The target was a DUF4364 domain-containing protein from Eubacteriales.

Target sequence: MSIPVPKYTLYDRKDIEVLVAYILYKVGSITKDELMRCTVDHDFVMYFDLICCLFDMEDKGLIICEKAGNDETCLPTAKSEYLAIELAYTIPLSIREDTIYYAKKITSHSRLEKTVKTEIVKVEQGGYQLCIRFINEMGGTDLMELKIYAPTKESAEQMEKRVFDNPVGAYRNVLNSFIQGYLTVSEKEIQEVLDDTKI

Starting minibinder sequence: GKSLAELIEERFDEYQKQLEKYVKKTAKRIEKALEELDGDDAEKEVEEITKSFFDNLEQVAPKEVPYNIELIVEDYIEQNQ

Modelled complex:
């Protein structure tokens, strides 16, 4: 049984600006859609108040918004970082902790969707090989690379489609095959490992 | 996937949903201010809420929908080249 959490909404422009700056300070960049999902969807901020706040912050040079597909990505500046560092304490702790939790969850999931790449290669002796790369956005070694034999192009394409349908799930399921096979722990401890991978 | 018309319709439907929520929430804030504050304090709070509502609506409405449609169209074209 979960403990009820009081809901409250920020209405003051200054408070909303501090919250946005704080989110950017903690997660780096975030799209407008992702920002809405970690704030508006939880009634911490009203949609119109958020959008107007973002227009104002961009106009003041506190944030930079760049086109990203059918949305925009909001980026911090030195000004927004100072705002976050100096004033985050003025935002209720529960709102700060909850929005950061949601923001990290949402941005981690979206990053995996952006960093999956596949290639289907015909094998000389017949059949196909599906190559799947889960790319580390931070650079360095890929998070995971899989090469899977497929007897037909159609079966390779089906596997490819399933990876793109749910790349987070594909990554997690493969990882769990190795973690669960090596762990002699309770179901709770297994779930804690999965949660710590931040998908 | 989805047609261009479906993508645009989904974005517009979301905007309308948020507008309805904003109107309802603003009305409730005004009602609460009138119930909980006295005289001049209530009047000032209602004026502030009302001004903020219209200022924010005026700023967002003419920009957000046209710009979002442009982004959707540009992304759709890029994905289907």
């Amino acid at each position: 049984m979960s403990i009820p959490v009081p809901k409250y909404t920020l209405y003051d422009r200054k408070d909303i600006e501090v919250l946005v700056a704080y989110i950017l300070y903690k997660v780096g960049s975030i799209t407008k859609d992702e920002l809405m999902r970690c704030t508006v969807d939880h009634d911490f901020v009203m949609y119109f108040d958020l959008i107007c706040c973002l227009f104002d912050m961009e106009d003041k040079g506190l944030i930079i918004c760049e086109k990203a597909g059918n949305d925009e990505t909001c980026l911090p500046t030195a000004k927004s970082e100072y705002l976050a560092i100096e004033l985050a304490y003025t935002i209720p702790l529960s709102i700060r902790e909850d929005t950061i939790y949601y923001a990290k969850k949402i941005t981690s999931h979206s990053r995996l969707e952006k960093t999956v790449k596949t290639e289907i290669v015909k094998v000389e002796q017949g059949g196909y090989q599906l190559c799947i790369r889960f790319i580390n956005e931070m650079g360095g070694t890929d998070l995971m690379e899989l090469k899977i034999y497929a007897p037909t192009k159609e079966s390779a394409e089906q596997m490819e489609k399933r990876v793109f349908d749910n790349p987070v799930g594909a990554y997690r399921n493969v990882l769990n095959s190795f973690i669960q096979g090596y762990l002699t722990v309770s179901e709770k401890e297994i779930q804690e490992v999965l949660d710590d991978t931040k998908i | 996937g989805k047609s261009l018309a479906e993508l645009i319709e989904e974005r517009f439907d979301e905007y309308q949903k948020q507008l309805e929520k904003y109107v309802k929430k603003t009305a409730k804030r005004i009602e609460k201010a009138l119930e909980e504050l006295d005289g001049d304090d209530a009047e000032k709070e209602v004026e502030e809420i009302t001004k903020s509502f219209f200022d924010n609506l005026e700023q967002v409405a003419p920009k957000e929908v046209p710009y979002n449609i442009e982004l959707i169209v540009e992304d759709y074209i890029e994905q289907n080249q």

All structures and binding effects here were predicted by computation, not measured at the bench.

The starting binder served as the baseline, and the first design swapped Q to V at position 18, in helix 1. Q18 had rested against target Y47. The swap was flagged for a possible large loss of predicted affinity. No reliable bound pose emerged; valine was perhaps too short to reach the tyrosine.

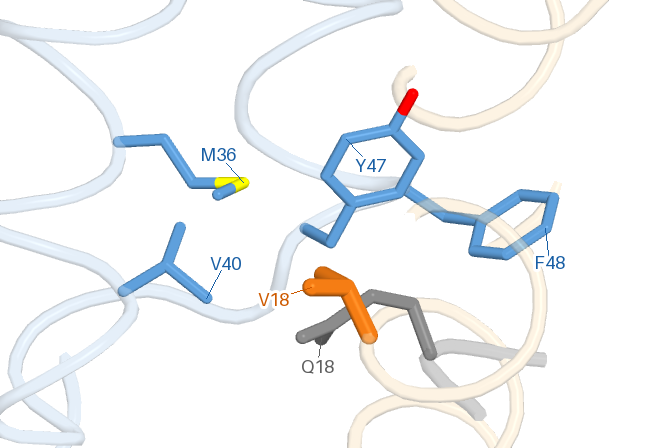
Q to V at position 18, overlaid on the baseline pose near target M36, V40, Y47 and F48, with the old side chain gray, the new one orange and target residues blue. These views use one predicted model apiece and draw its polar contacts as dashes; a bond that most other predictions lack is treated as absent in the text.

Next came Y to R at position 15, where the helix 1 tyrosine had contacted target F48. Once arginine was introduced, the modelled interaction weakened sharply. The binder's placement became uncertain, plausibly because a charged group made a poor partner for the nonpolar ring.

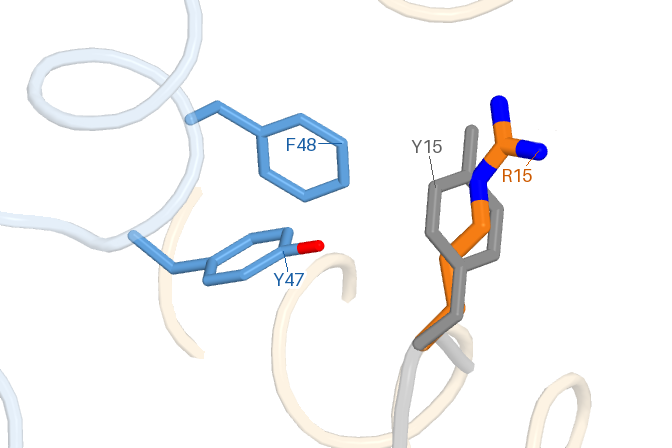
Y to R at position 15, beside target Y47 and F48.

In helix 2, L to Q at position 57 replaced another neighbor of target F48. Predicted affinity was logged as much worse. New contacts could not be assigned with confidence, but a polar amide probably did not suit this hydrophobic patch.

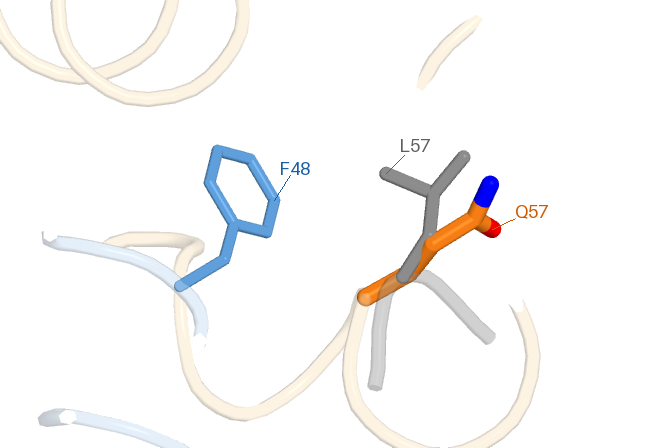
L to Q at position 57, overlaid on the baseline pose near target F48.

L to Q at position 19 changed a leucine that had met target F48 from helix 1. Following this swap, the binder was expected to bind far less tightly. It had no dependable pose, again suggesting that the phenylalanine needed nonpolar surroundings.

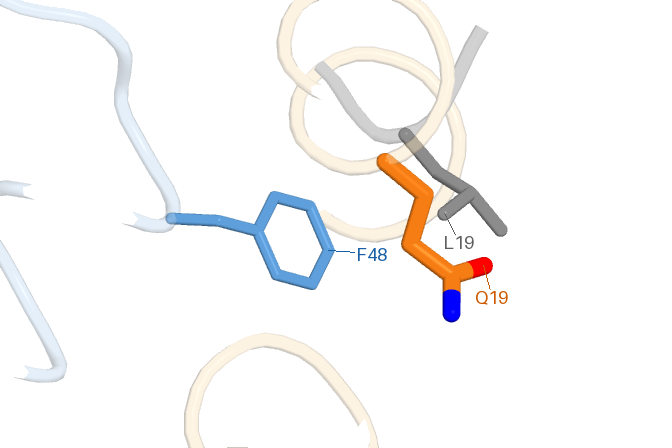
L to Q at position 19, overlaid on the baseline pose beside target F48.

Another design swapped Y to L at position 22. This helix 1 tyrosine had lain against target M46, F48 and D49 and hydrogen-bonded to D49. The comment on the prediction was that it seemed to hurt binding badly. The complex was left uncertain. Leucine offered neither a broad ring nor a hydroxyl, so hydrophobicity alone was apparently insufficient.

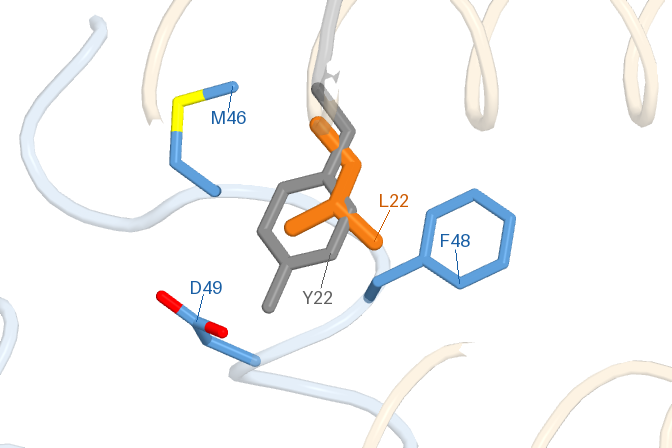
Y to L at position 22, overlaid on the baseline pose with target M46, F48 and D49.

L to V at position 71 shortened a helix 2 side chain that had touched target K67, N70 and D71. The prediction was flagged as a possible affinity loss. Valine reached only N70, and binder Y67 lost its hydrogen bond to target E72, as binder D75 lost contact with target G69. Leucine's reach probably helped seat the helix against this loop and the adjoining strands.

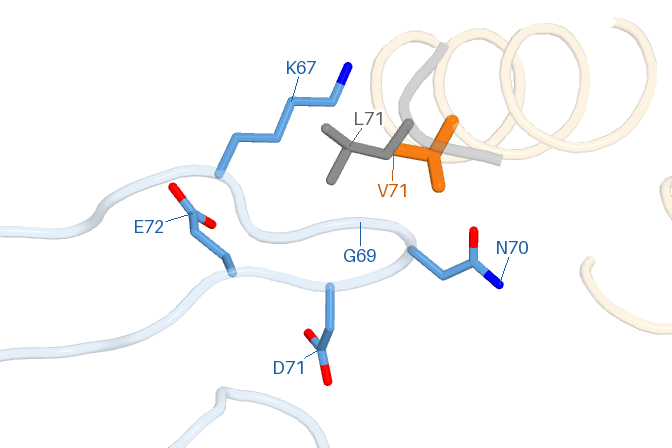
L to V at position 71, with target K67, G69, N70, D71 and E72.

R to M at position 29 removed a charge from helix 1, where arginine had leaned on target Y11. With methionine in place, the computed interaction weakened greatly. No trustworthy pose remained. The tyrosine ring may have favored arginine's flat, positive tip.

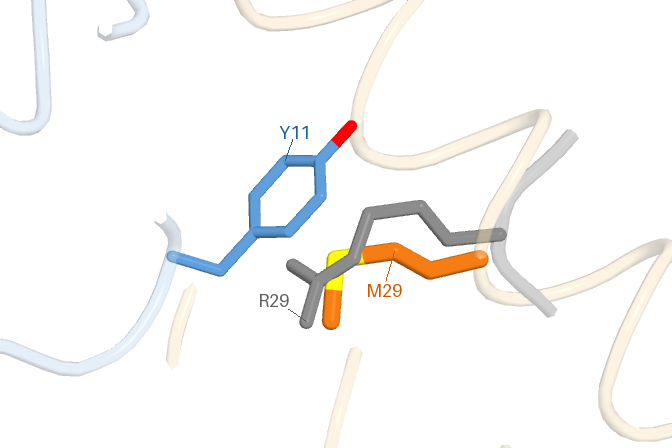
R to M at position 29, overlaid on the baseline pose near target Y11.

E to Q at position 14 neutralized a helix 1 residue that had only grazed target M36. Predicted affinity was logged as roughly maintained. Glutamine made no lasting target contact, suggesting that removing the charge achieved little by itself. The baseline stayed unchanged.

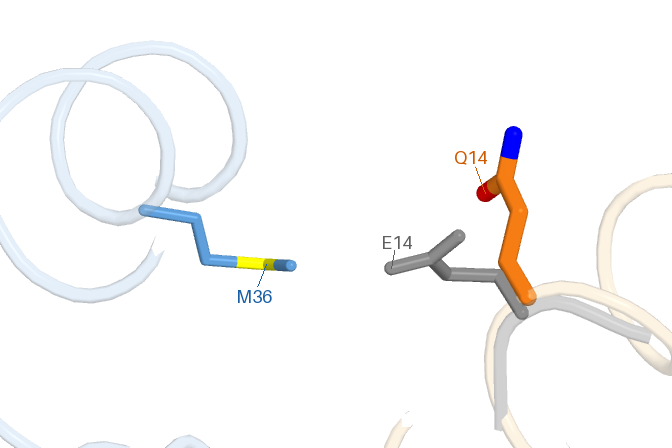
E to Q at position 14, near target M36.

E to L at position 14 replaced the same glutamate at the edge of target M36. After this swap, the binder was predicted to bind more tightly, and the design became the baseline. Leucine settled against M36, binder Y15 shifted from target F48 to Y47, and binder E64 gained contact with target F55. Since glutamine had made little difference, the benefit likely came from nonpolar contact with the methionine.

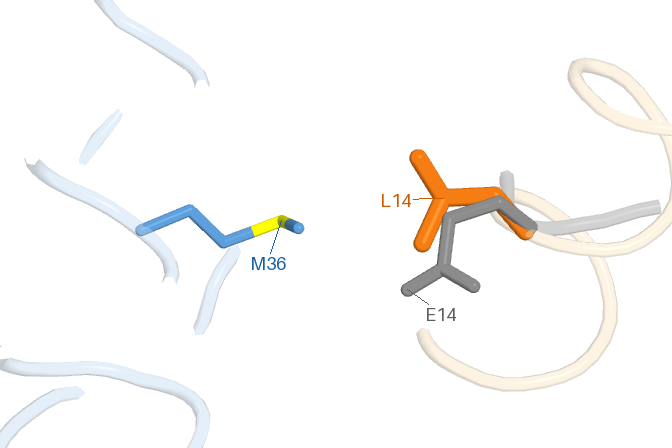
E to L at position 14, near target M36.

With L14 carried forward, the next design combined K to R at position 21 and Q to N at position 59. K21, in helix 1, had hydrogen-bonded to the backbone of target V40, formed a salt bridge with target D43 and touched target M46. Q59, in helix 2, had lain against target C52 and F55. The pair drew the comment that it seemed very harmful to predicted binding. Arginine kept both polar interactions but lost M46, while the shorter asparagine only brushed C52 and F55. Either loss of packing could have been responsible.

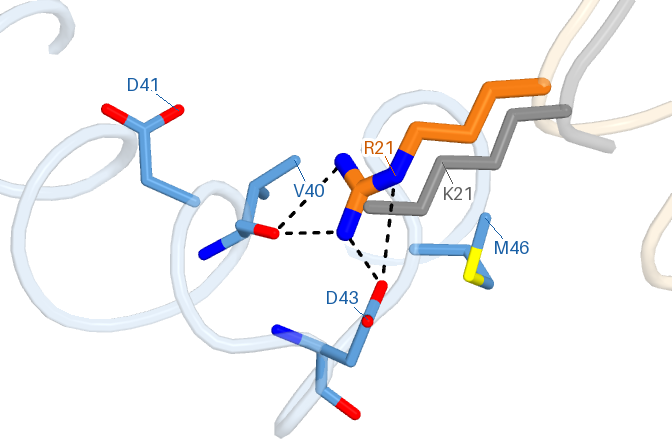
K to R at position 21, with target V40, D41, D43 and M46.

R to E at position 29 reversed the charge of the residue resting on target Y11. It was flagged for a possible steep drop in computed affinity. The binder could not be placed reliably. Together with the methionine result, this suggested a need for arginine's shape or positive charge.

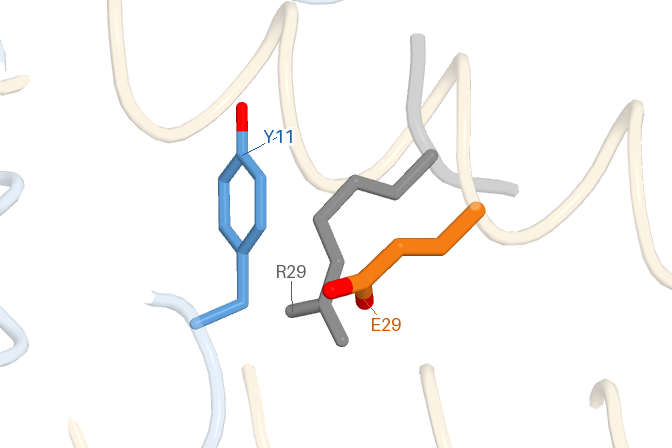
R to E at position 29, beside target Y11.

L to G at position 71 removed the side chain that had met target K67, N70 and D71. Once glycine was in, the predicted interaction weakened severely. G71 held no stable target contact. Binder E64 lost its salt bridge to target K32 and its contact with target I51, and binder Y67 lost its hydrogen bond to target E72. A new salt bridge from binder D75 to target K67 and a hydrogen bond from binder Q79 to target N70 apparently could not compensate. Glycine may also have loosened the helix.

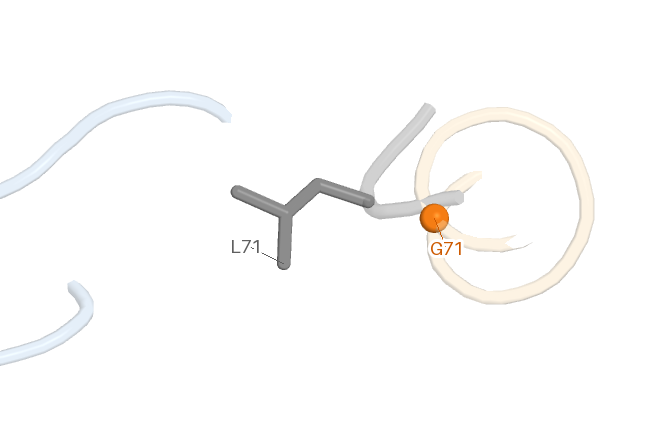
L to G at position 71, with the old binder overlaid on the new pose.

L to R at position 71 put a long, charged residue where leucine had touched those same three target residues. Modelled affinity was logged as far worse. Arginine contacted target N70 and hydrogen-bonded to the backbone of target G69, but binder E64 and D75 lost contact with target F55 and G69, respectively. Across the three replacements, leucine's nonpolar shape seemed to matter more than length alone.

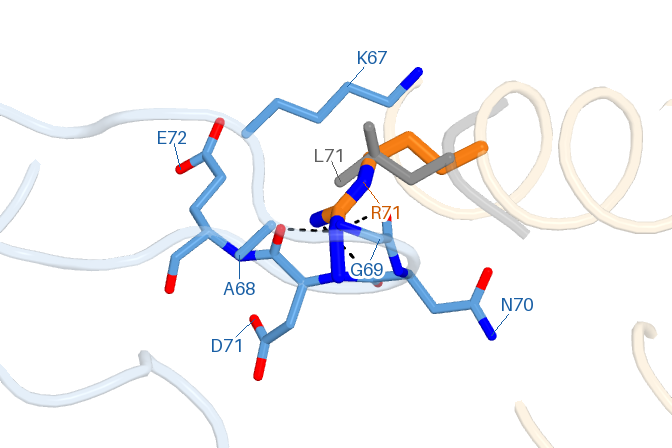
L to R at position 71, with target residues K67 through E72.

Two helix 2 swaps came together: L to V at position 57 and Y to R at position 67. L57 had touched target F48, and Y67 had packed against and hydrogen-bonded to target E72. Following both swaps, tighter binding was expected, and this design became the baseline. Valine retained F48, and binder L71 gained contact with E72. Arginine stayed against E72 and formed salt bridges with both it and target E58, despite lying near the like-charged target K32. Pairing with two acids was a plausible source of the gain, although neither swap was tested alone.

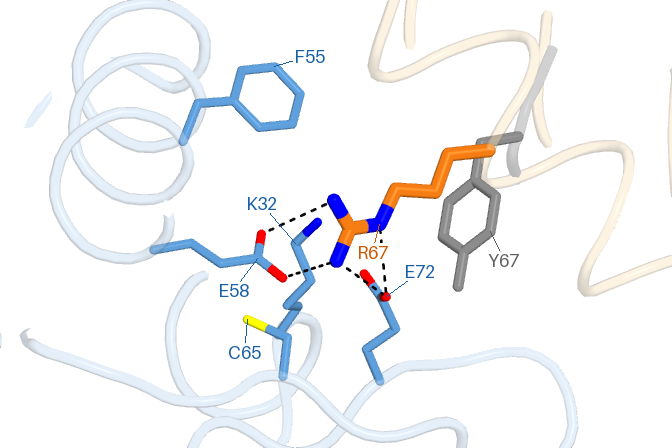
Y to R at position 67, with target K32, F55, E58, C65 and E72.

P to E at position 62 changed a helix 2 residue with no persistent target contact. The comment here was that it seemed to help predicted binding, and E62 joined the baseline. Glutamate made no consistent contact either, and binder N56 lost its hydrogen bond to target R13, so the contacts did not explain the gain. Removing proline may have relieved strain in the helix.

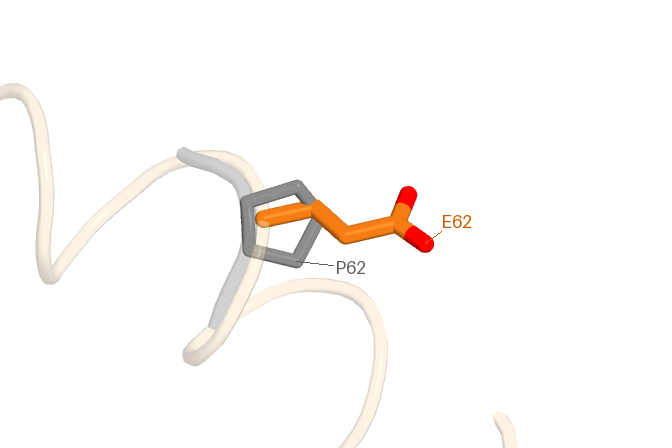
P to E at position 62 of the binder.

K to N at position 25 was paired with Q to M at position 59. K25, in helix 1, had touched target M46, and Q59 had met target C52 and F55. The pair was flagged as possibly making no difference to predicted affinity, and the baseline was kept. Asparagine retained M46 and added packing and a hydrogen bond with target Y11, while methionine kept both of glutamine's partners. The swaps may each have been neutral or may have offset one another.

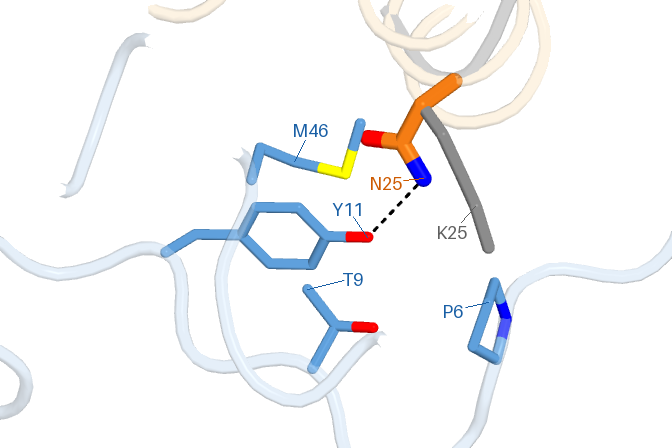
K to N at position 25, with target P6, T9, Y11 and M46.

The best design overall carried L14, V57, R67 and E62. It had a confidently modelled interface and ranked far above the start in predicted binding.

Final sequence: GKSLAELIEERFDLYQKQLEKYVKKTAKRIEKALEELDGDDAEKEVEEITKSFFDNVEQVAEKEVPRNIELIVEDYIEQNQ

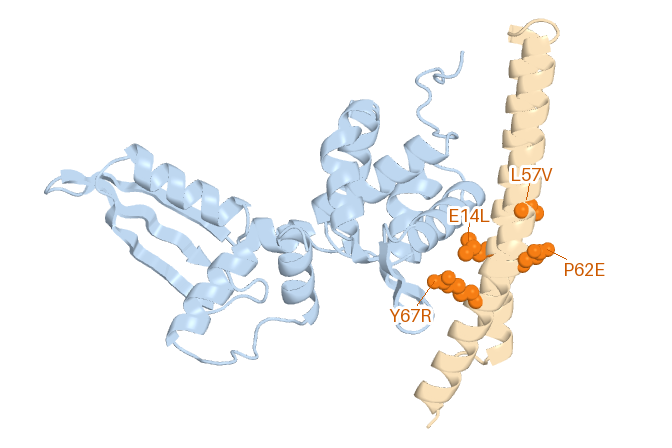
The whole final complex, with the target pale blue, the binder pale orange and side chains that differ from the start as orange spheres.

Against this target, the predictions favored nonpolar cover for F48, supplied by binder L19, Y22, V57 and V60, with Y22 also hydrogen-bonding to target D49. Along helix 1, they favored Y15 and Q18 against target Y47, leucine at position 14 against target M36, and R29 against target Y11, while K21 kept its salt bridge to target D43. Along helix 2, they favored leucine at position 71 against the target's K67 to E72 segment and glutamate over proline at position 62. Arginine at position 67, facing target E58 and E72, was favored at least in company with V57.

The predictions argued against glutamine in place of the leucines beside target F48, against giving up the rings at binder positions 15 and 22, and against shortening Q18 or replacing R29 or L71. They also disfavored combining R21 with N59. Preserving close side-chain packing generally fared better than trading it for new polar contacts.